A binding site that mixes exposed aromatic and aliphatic side chains with charged ones poses two chemical problems at once. A binder has to cover the greasy surface closely, and it has to offer a partner to any polar group it takes away from water. The target here was the large polyvalent protein-associated domain-containing protein from Vibrionaceae, and the binder was a helical miniprotein of 77 residues. Every structure and every verdict on binding below came from computer prediction, not measurement.

Target sequence: MENTPDKFRKNILLMRNIITKQLCSDTKYFNQSQKLAGQKGARKYWIERSEMLARAFEAFVQDSLISKGISCDWLVMDTLLSDVPKEHHDKHPYPQGDERKNLNYSMFNLMKGIWSN

Starting binder: MSEEDEFILSIFVMALIRKIKKRGEKYSKKSAVEILRLFKRLFEGEDFYPKMIKFLAEKLRPFFKSKEELDEAVKNL

Backbone model:
């Protein structure tokens, strides 16, 4: 990008692009989150964008550790569907499949951008 | 680091803090060390890692008795 006078906004614009394109109503991740939020007695935080970003970061951490051959830490486990019994899959709140892979790339780029003064 | 960058980072740190609380643990020195260790495992090979770990350690300074205790913890990550 040739114009850098607005670099303070680069990372917030990247985050907004994640929200608008990867956390939108067309995604399985948002639709699953909305399903959880719509259950009687359920808390509405499932569709809050900051909460969806947080869960996507958790999945990114798990996948990143696995890719490095490091056992999952105490903090980030059970974000893959294969980590939980099938009867719990309809309530599993983390991104999966190709959406998860795209979000992982976005999470890494956001982290890299934060530190690239 | 910008205020916007700190806000974005806080979203991710709060996600980790919630995991700690779900395990019934209080946020403490042990939890601060575990967060530092996690970020080391994620990013140790990246060119931005030294800047990142220094910044996070400084933010977690209050959970240590002294700068020397913090420095030793970071050295032993």
């Amino acid at each position: 990008m040739e114009n850098t006078p607005d670099k303070f906004r680069k990372n917030i614009l990247l985050m907004r692009n994640i929200i608008t394109k990867q956390l939108c109503s067309d995604t399985k991740y948002f639709n699953q989150s909305q399903k959880l939020a719509g259950q009687k007695g359920a808390r509405k935080y499932w569709i809050e964008r900051s909460e969806m970003l947080a869960r996507a970061f958790e999945a990114f951490v798990q996948d990143s550790l696995i890719s490095k051959g490091i056992s999952c830490d105490w903090l980030v486990m059970d974000t893959l569907l294969s980590d939980v019994p099938k009867e719990h899959h309809d309530k599993h709140p983390y991104p999966q499949g190709d959406e998860r892979k795209n979000l992982n790339y976005s999470m890494f780029n956001l982290m890299k951008g934060i530190w690239s003064n | 680091m910008s205020e916007e960058d700190e806000f974005i980072l806080s979203i991710f740190v709060m996600a980790l803090i919630r995991k700690i609380k779900k395990r019934g643990e209080k946020y403490s020195k042990k939890s601060a060390v575990e967060i530092l260790r996690l970020f080391k495992r994620l990013f140790e090979g990246e060119d931005f890692y030294p800047k990142m770990i220094k910044f996070l350690a400084e933010k977690l300074r209050p959970f240590f008795k002294s700068k020397e205790e913090l420095d030793e913890a970071v050295k032993n990550l």

Each trial mutated the reference, meaning the best design up to that point, and was compared with it.

The first trial made F39K in the binder's second helix, where the phenylalanine rested against target M111. Predicted engagement of the target persisted essentially unchanged, so the reference stayed. The lysine lay against target W115 and hydrogen-bonded to its backbone, which may have made up for the lost ring.

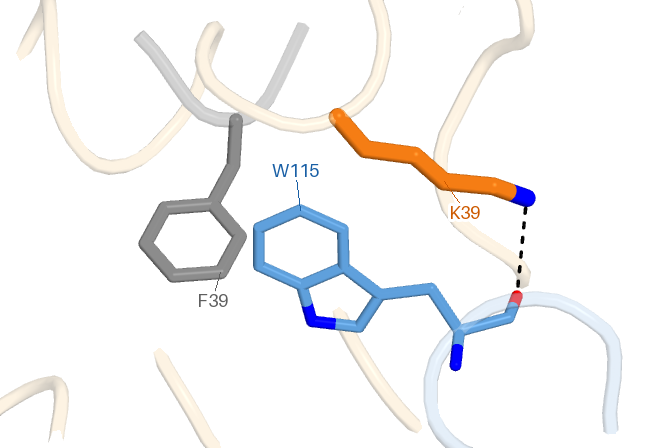
F39K beside target W115, with the old binder laid onto the new pose, the old side chain gray, the new one orange and the target blue. Dashes in these pictures mark polar contacts in a single prediction; the text counts only contacts that most of the models share.

K19V altered a lysine in the first helix that touched target E58 and L75, formed a salt bridge with E58 and hydrogen-bonded to target Y94. Modelling suggested far poorer binding. Valine still touched E58 and L75 but could make neither polar bond, probably leaving the acid covered without a partner.

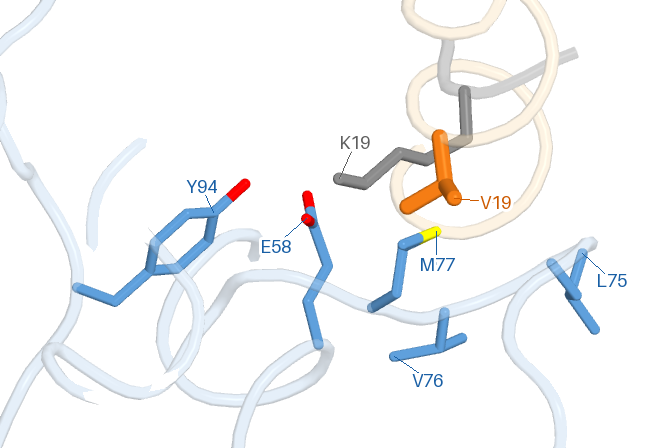
K19V with target E58, L75, V76, M77 and Y94.

I11L/L42H changed two hydrophobic residues: binder I11 met target S50 and L53, and binder L42 met target V61 and L65. Together the mutations greatly loosened predicted binding. The complex could not be modelled reliably, so there were no new contacts to interpret, and neither mutation could be singled out.

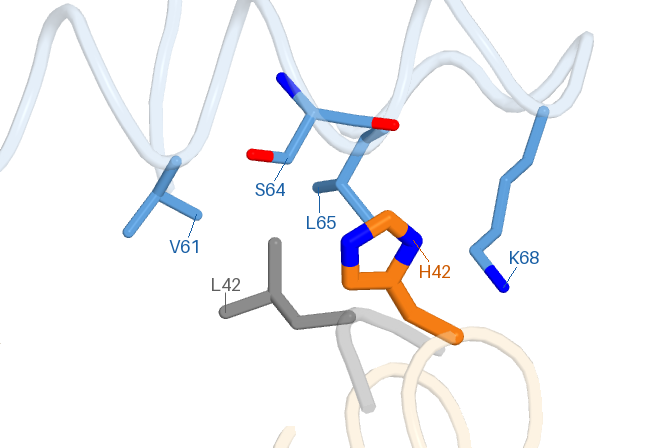
L42H with target V61, S64, L65 and K68.

E34I/L42F replaced the same leucine along with binder E34, which leaned on target W74. Predicted binding deteriorated sharply. Isoleucine kept the W74 contact, but phenylalanine met target S64 in place of V61 and L65, and neighboring binder F43 lost target F60. The ring may have fitted poorly, though E34I could have contributed too.

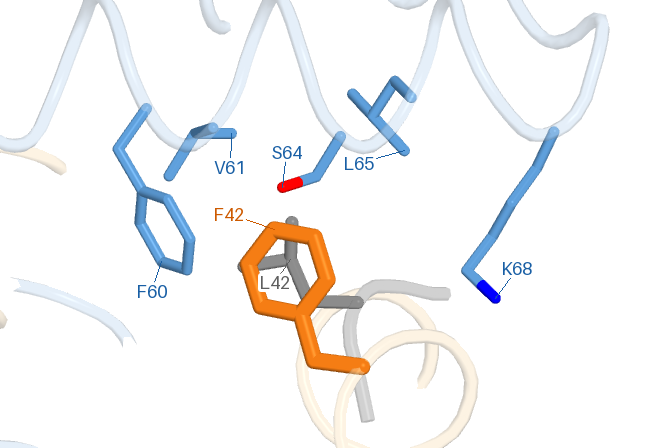
L42F with target F60, V61, S64, L65 and K68.

Next came M52E in the third helix, where methionine lay against target W115. The computed result was a loss relative to the reference. Glutamate still reached the tryptophan, but a carboxylate is costly to strip of water and was probably a poorer neighbor for the ring.

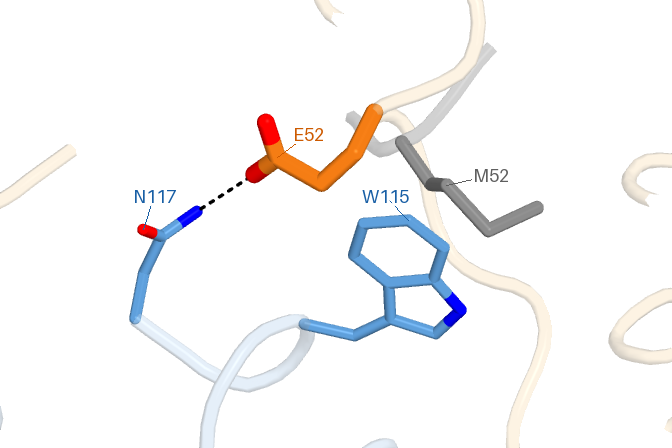
M52E with target W115 and N117.

K19R returned to the lysine that bonded with target E58 and Y94. This variant was predicted to bind more strongly and became the reference. Arginine kept both bonds, touched target V76 and added a hydrogen bond to the backbone of target M77. Its longer reach and broad guanidinium group likely let it serve the acid and the nearby loop together.

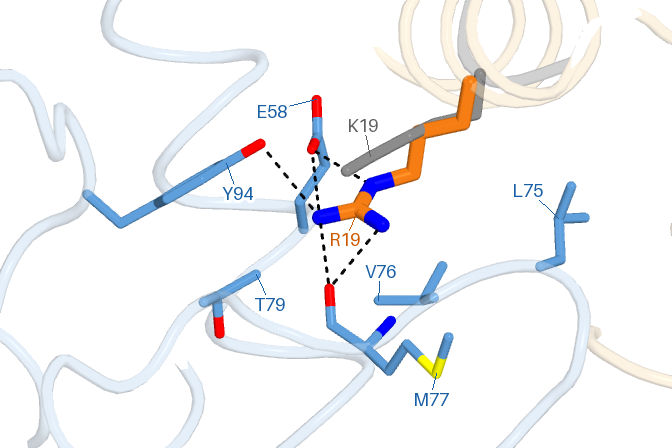
K19R with target E58, L75, V76, M77, T79 and Y94.

R19L then put leucine in place of that arginine, amid its bonds to target E58, M77 and Y94. Predicted engagement waned greatly. Leucine touched E58 and V76 but formed none of those bonds, suggesting that hydrophobic contact could not replace them.

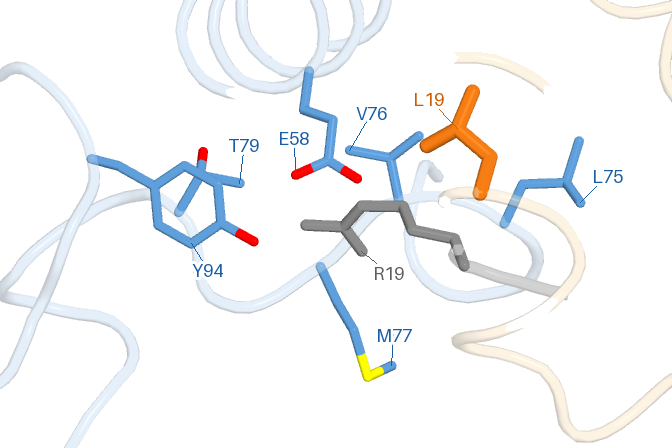
R19L with target E58, L75, V76, M77, T79 and Y94.

E25F/M52I changed the binder residues beside two target tryptophans, E25 at W74 and M52 at W115. The calculation pointed to poorer binding. Both replacements kept their partners, while binder R41 lost a salt bridge to target D73. The contacts did not reveal which mutation mattered.

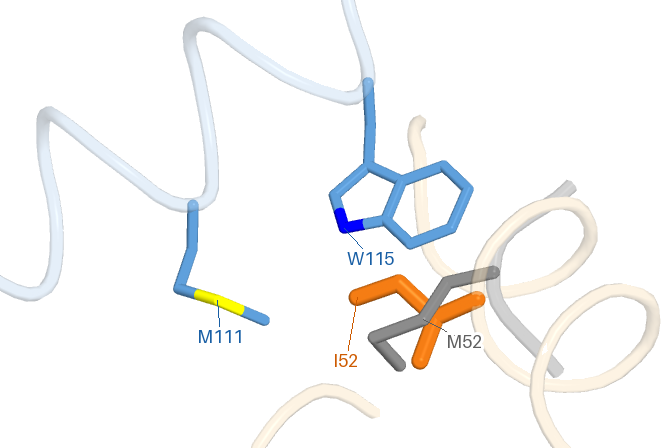
M52I with target M111 and W115.

In A15V/I35K, the binder's alanine sat against target A54 and E58, while its isoleucine only grazed target L75. The pair loosened predicted binding by a wide margin. Valine kept only A54, lysine remained marginal, and binder R19 lost its bond to the M77 backbone. Extra bulk may have nudged the first helix outward, but the new charge could also have been responsible.

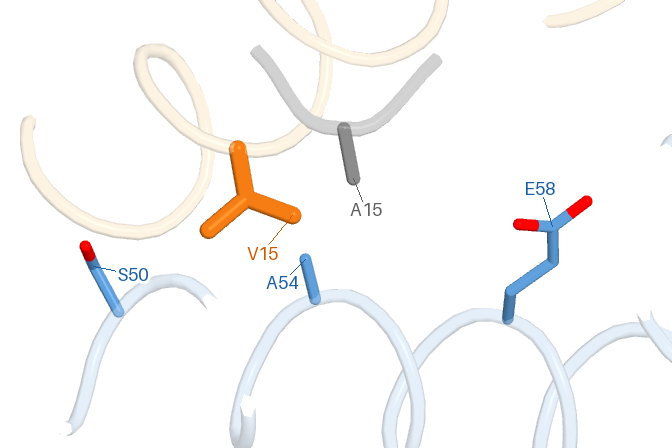
A15V with target S50, A54 and E58.

R19M tried a long, flexible, uncharged side chain where arginine bonded to target E58, M77 and Y94. Predicted binding deteriorated. Methionine reached target E58, V61, L75 and V76 without polar bonds, and binder K22 took up a salt bridge with E58. That substitute may explain why the loss was smaller than with leucine.

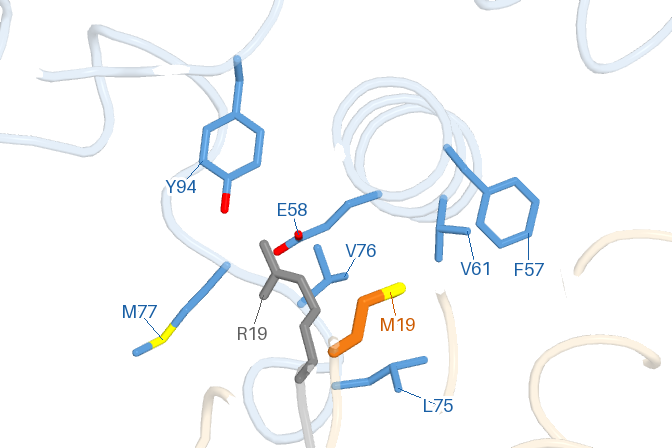
R19M with target F57, E58, V61, L75, V76, M77 and Y94.

F7K replaced a first-helix phenylalanine that touched target M15. The computed result was a gain, and the variant, still carrying K19R, became the reference. Lysine found no lasting partner, while binder M52 gained contact with target M111. These contacts offered no clear explanation, although lysine generally suits an exposed helix position.

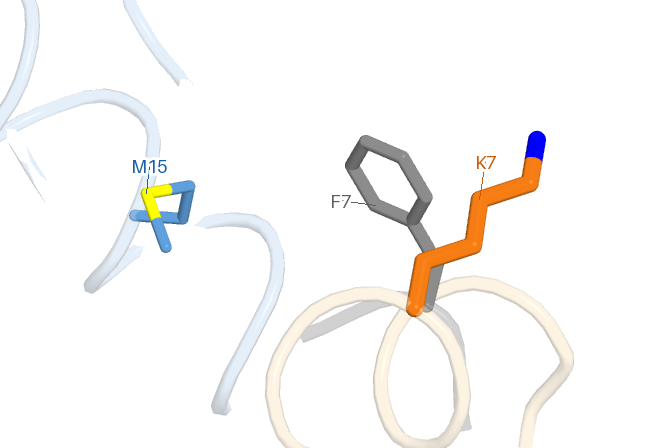
F7K with target M15.

R23Q/S31N changed binder R23, which hydrogen-bonded to the backbone of target W74, and binder S31, which had no consistent contact. Predicted binding was stronger, and both mutations joined the reference. The two new amide side chains settled against W74, as did binder I20. Fuller enclosure of the tryptophan plausibly helped, though the credit could not be divided between the mutations.

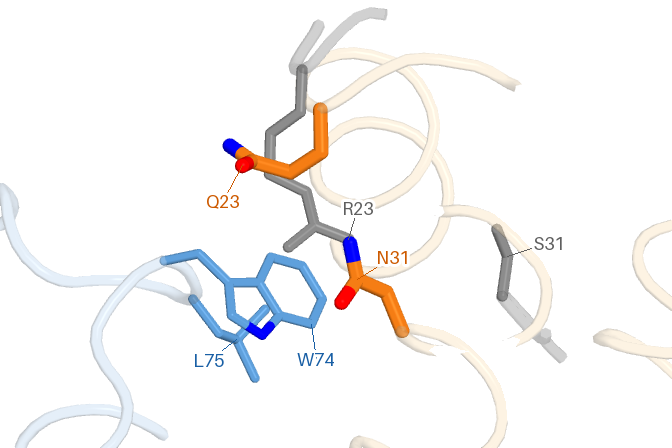
R23Q/S31N with target W74 and L75.

N31V/F48M altered that new asparagine at target W74, together with binder F48, which spanned target F108, M111, K112 and W115. Predicted engagement waned. Valine made no stable contact, binder Q23 and I35 also lost W74, and methionine retained only K112 and W115. Thinner coverage of either patch could have accounted for the decline.

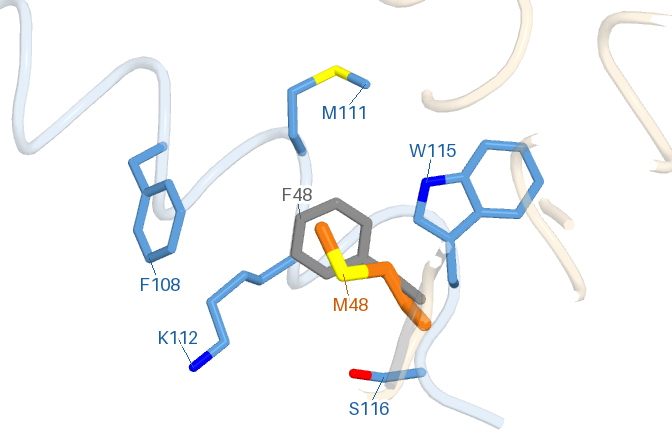
F48M with target F108, M111, K112, W115 and S116.

I8F enlarged a first-helix residue nestled among target M15, L110 and I114. Modelling suggested essentially unchanged binding, and the mutation was not kept. The ring reached target I19 and L53 but gave up I114, apparently trading one hydrophobic fit for another.

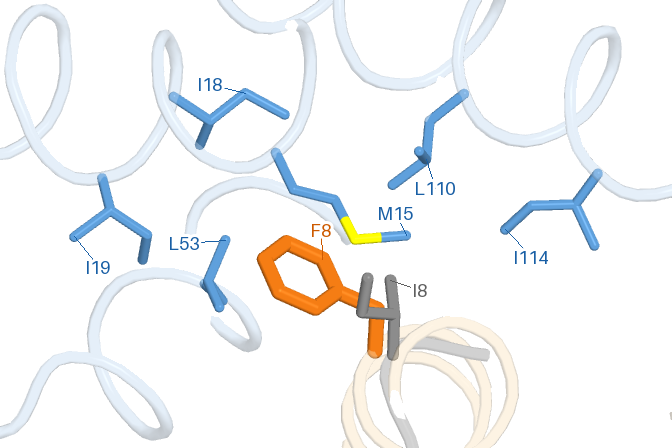
I8F with target M15, I18, I19, L53, L110 and I114.

S2I changed a serine near the binder's N terminus that touched target F8. It preserved predicted binding and was not carried forward. Isoleucine made no persistent contact, so this end of the chain probably contributed little.

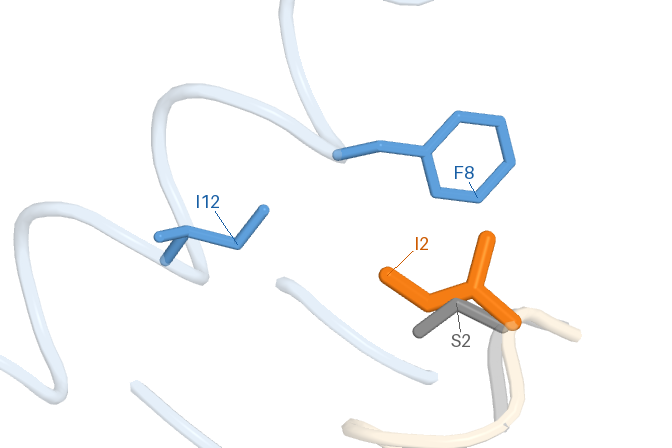
S2I with target F8 and I12.

K51E reversed the charge of a third-helix residue lying against target W115. Predicted binding remained comparable, and the reference was retained. Glutamate kept the contact, perhaps because the carbon stem of either side chain could touch the ring while its charge stayed in water.

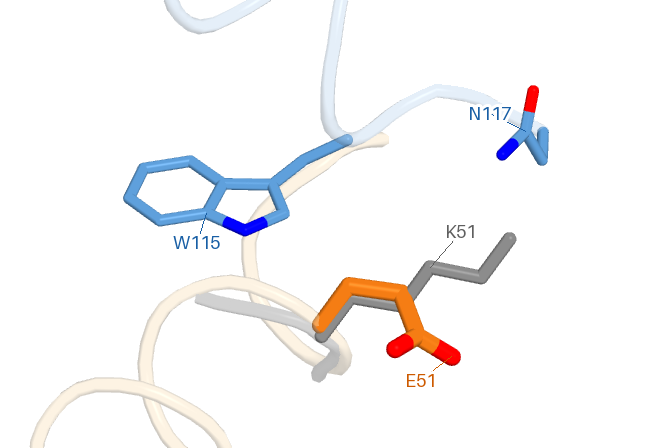
K51E with target W115 and N117.

L42H was then tried alone, with the binder's leucine now resting on target S64 and L65. The computed result was a loss against the reference. Histidine hydrogen-bonded to the S64 backbone and touched target K68, but left L65. Phenylalanine had lost L65 as well, suggesting that leucine fitted this spot better than either ring.

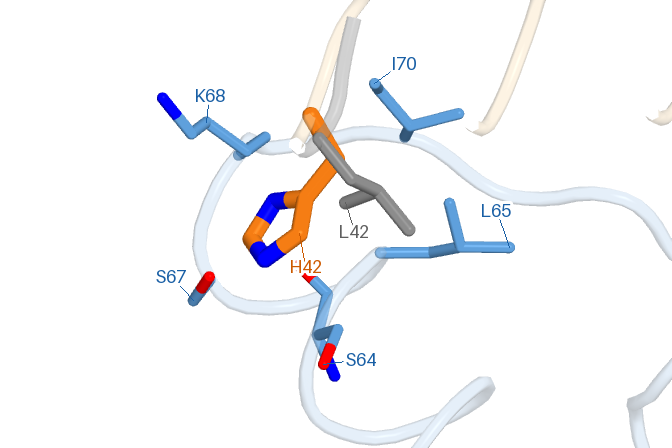
L42H with target S64, L65, S67, K68 and I70.

The best design was therefore the F7K/K19R/R23Q/S31N variant. It was predicted to bind far better than the starting binder, and its interface was modelled with confidence.

Final binder: MSEEDEKILSIFVMALIRRIKKQGEKYSKKNAVEILRLFKRLFEGEDFYPKMIKFLAEKLRPFFKSKEELDEAVKNL

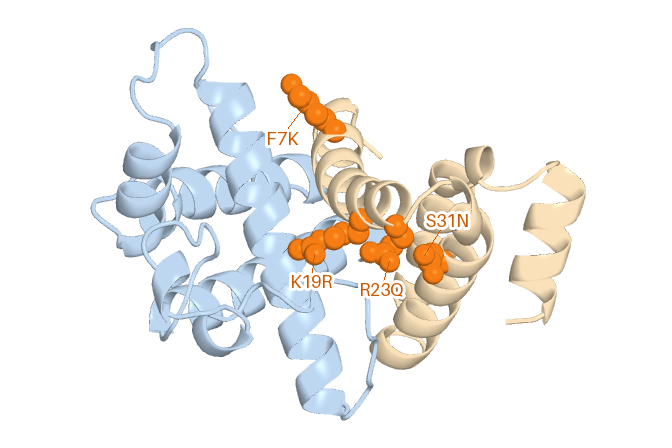
The final complex, with the target pale blue, the binder pale orange and the side chains that differ from the start as orange spheres.

For this target, the predictions favored a broad hydrophobic face with a well-placed positive charge. The clearest preference was for arginine at binder position 19, which in the final model formed salt bridges with target E58 and D78 and a hydrogen bond with Y94. Lysine came second, and every nonpolar replacement fared worse. Binder F12 and L16 covered target F57, and binder R18 paired with target E51, though none of these was varied.

The predictions also favored surrounding both target tryptophans: W74 with binder I20, Q23, N31, E34 and I35, and W115 with binder F48, M52 and F55. Leucine was preferred at binder position 42 and lysine over phenylalanine at 7, while positions 2, 8, 39 and 51 tolerated the substitutions tried. The things to avoid were an uncharged residue at 19, glutamate at 52 and histidine at 42. On the weaker evidence of paired mutations, the predictions also discouraged phenylalanine at 42, added bulk at 15 and loss of the aromatic ring at 48.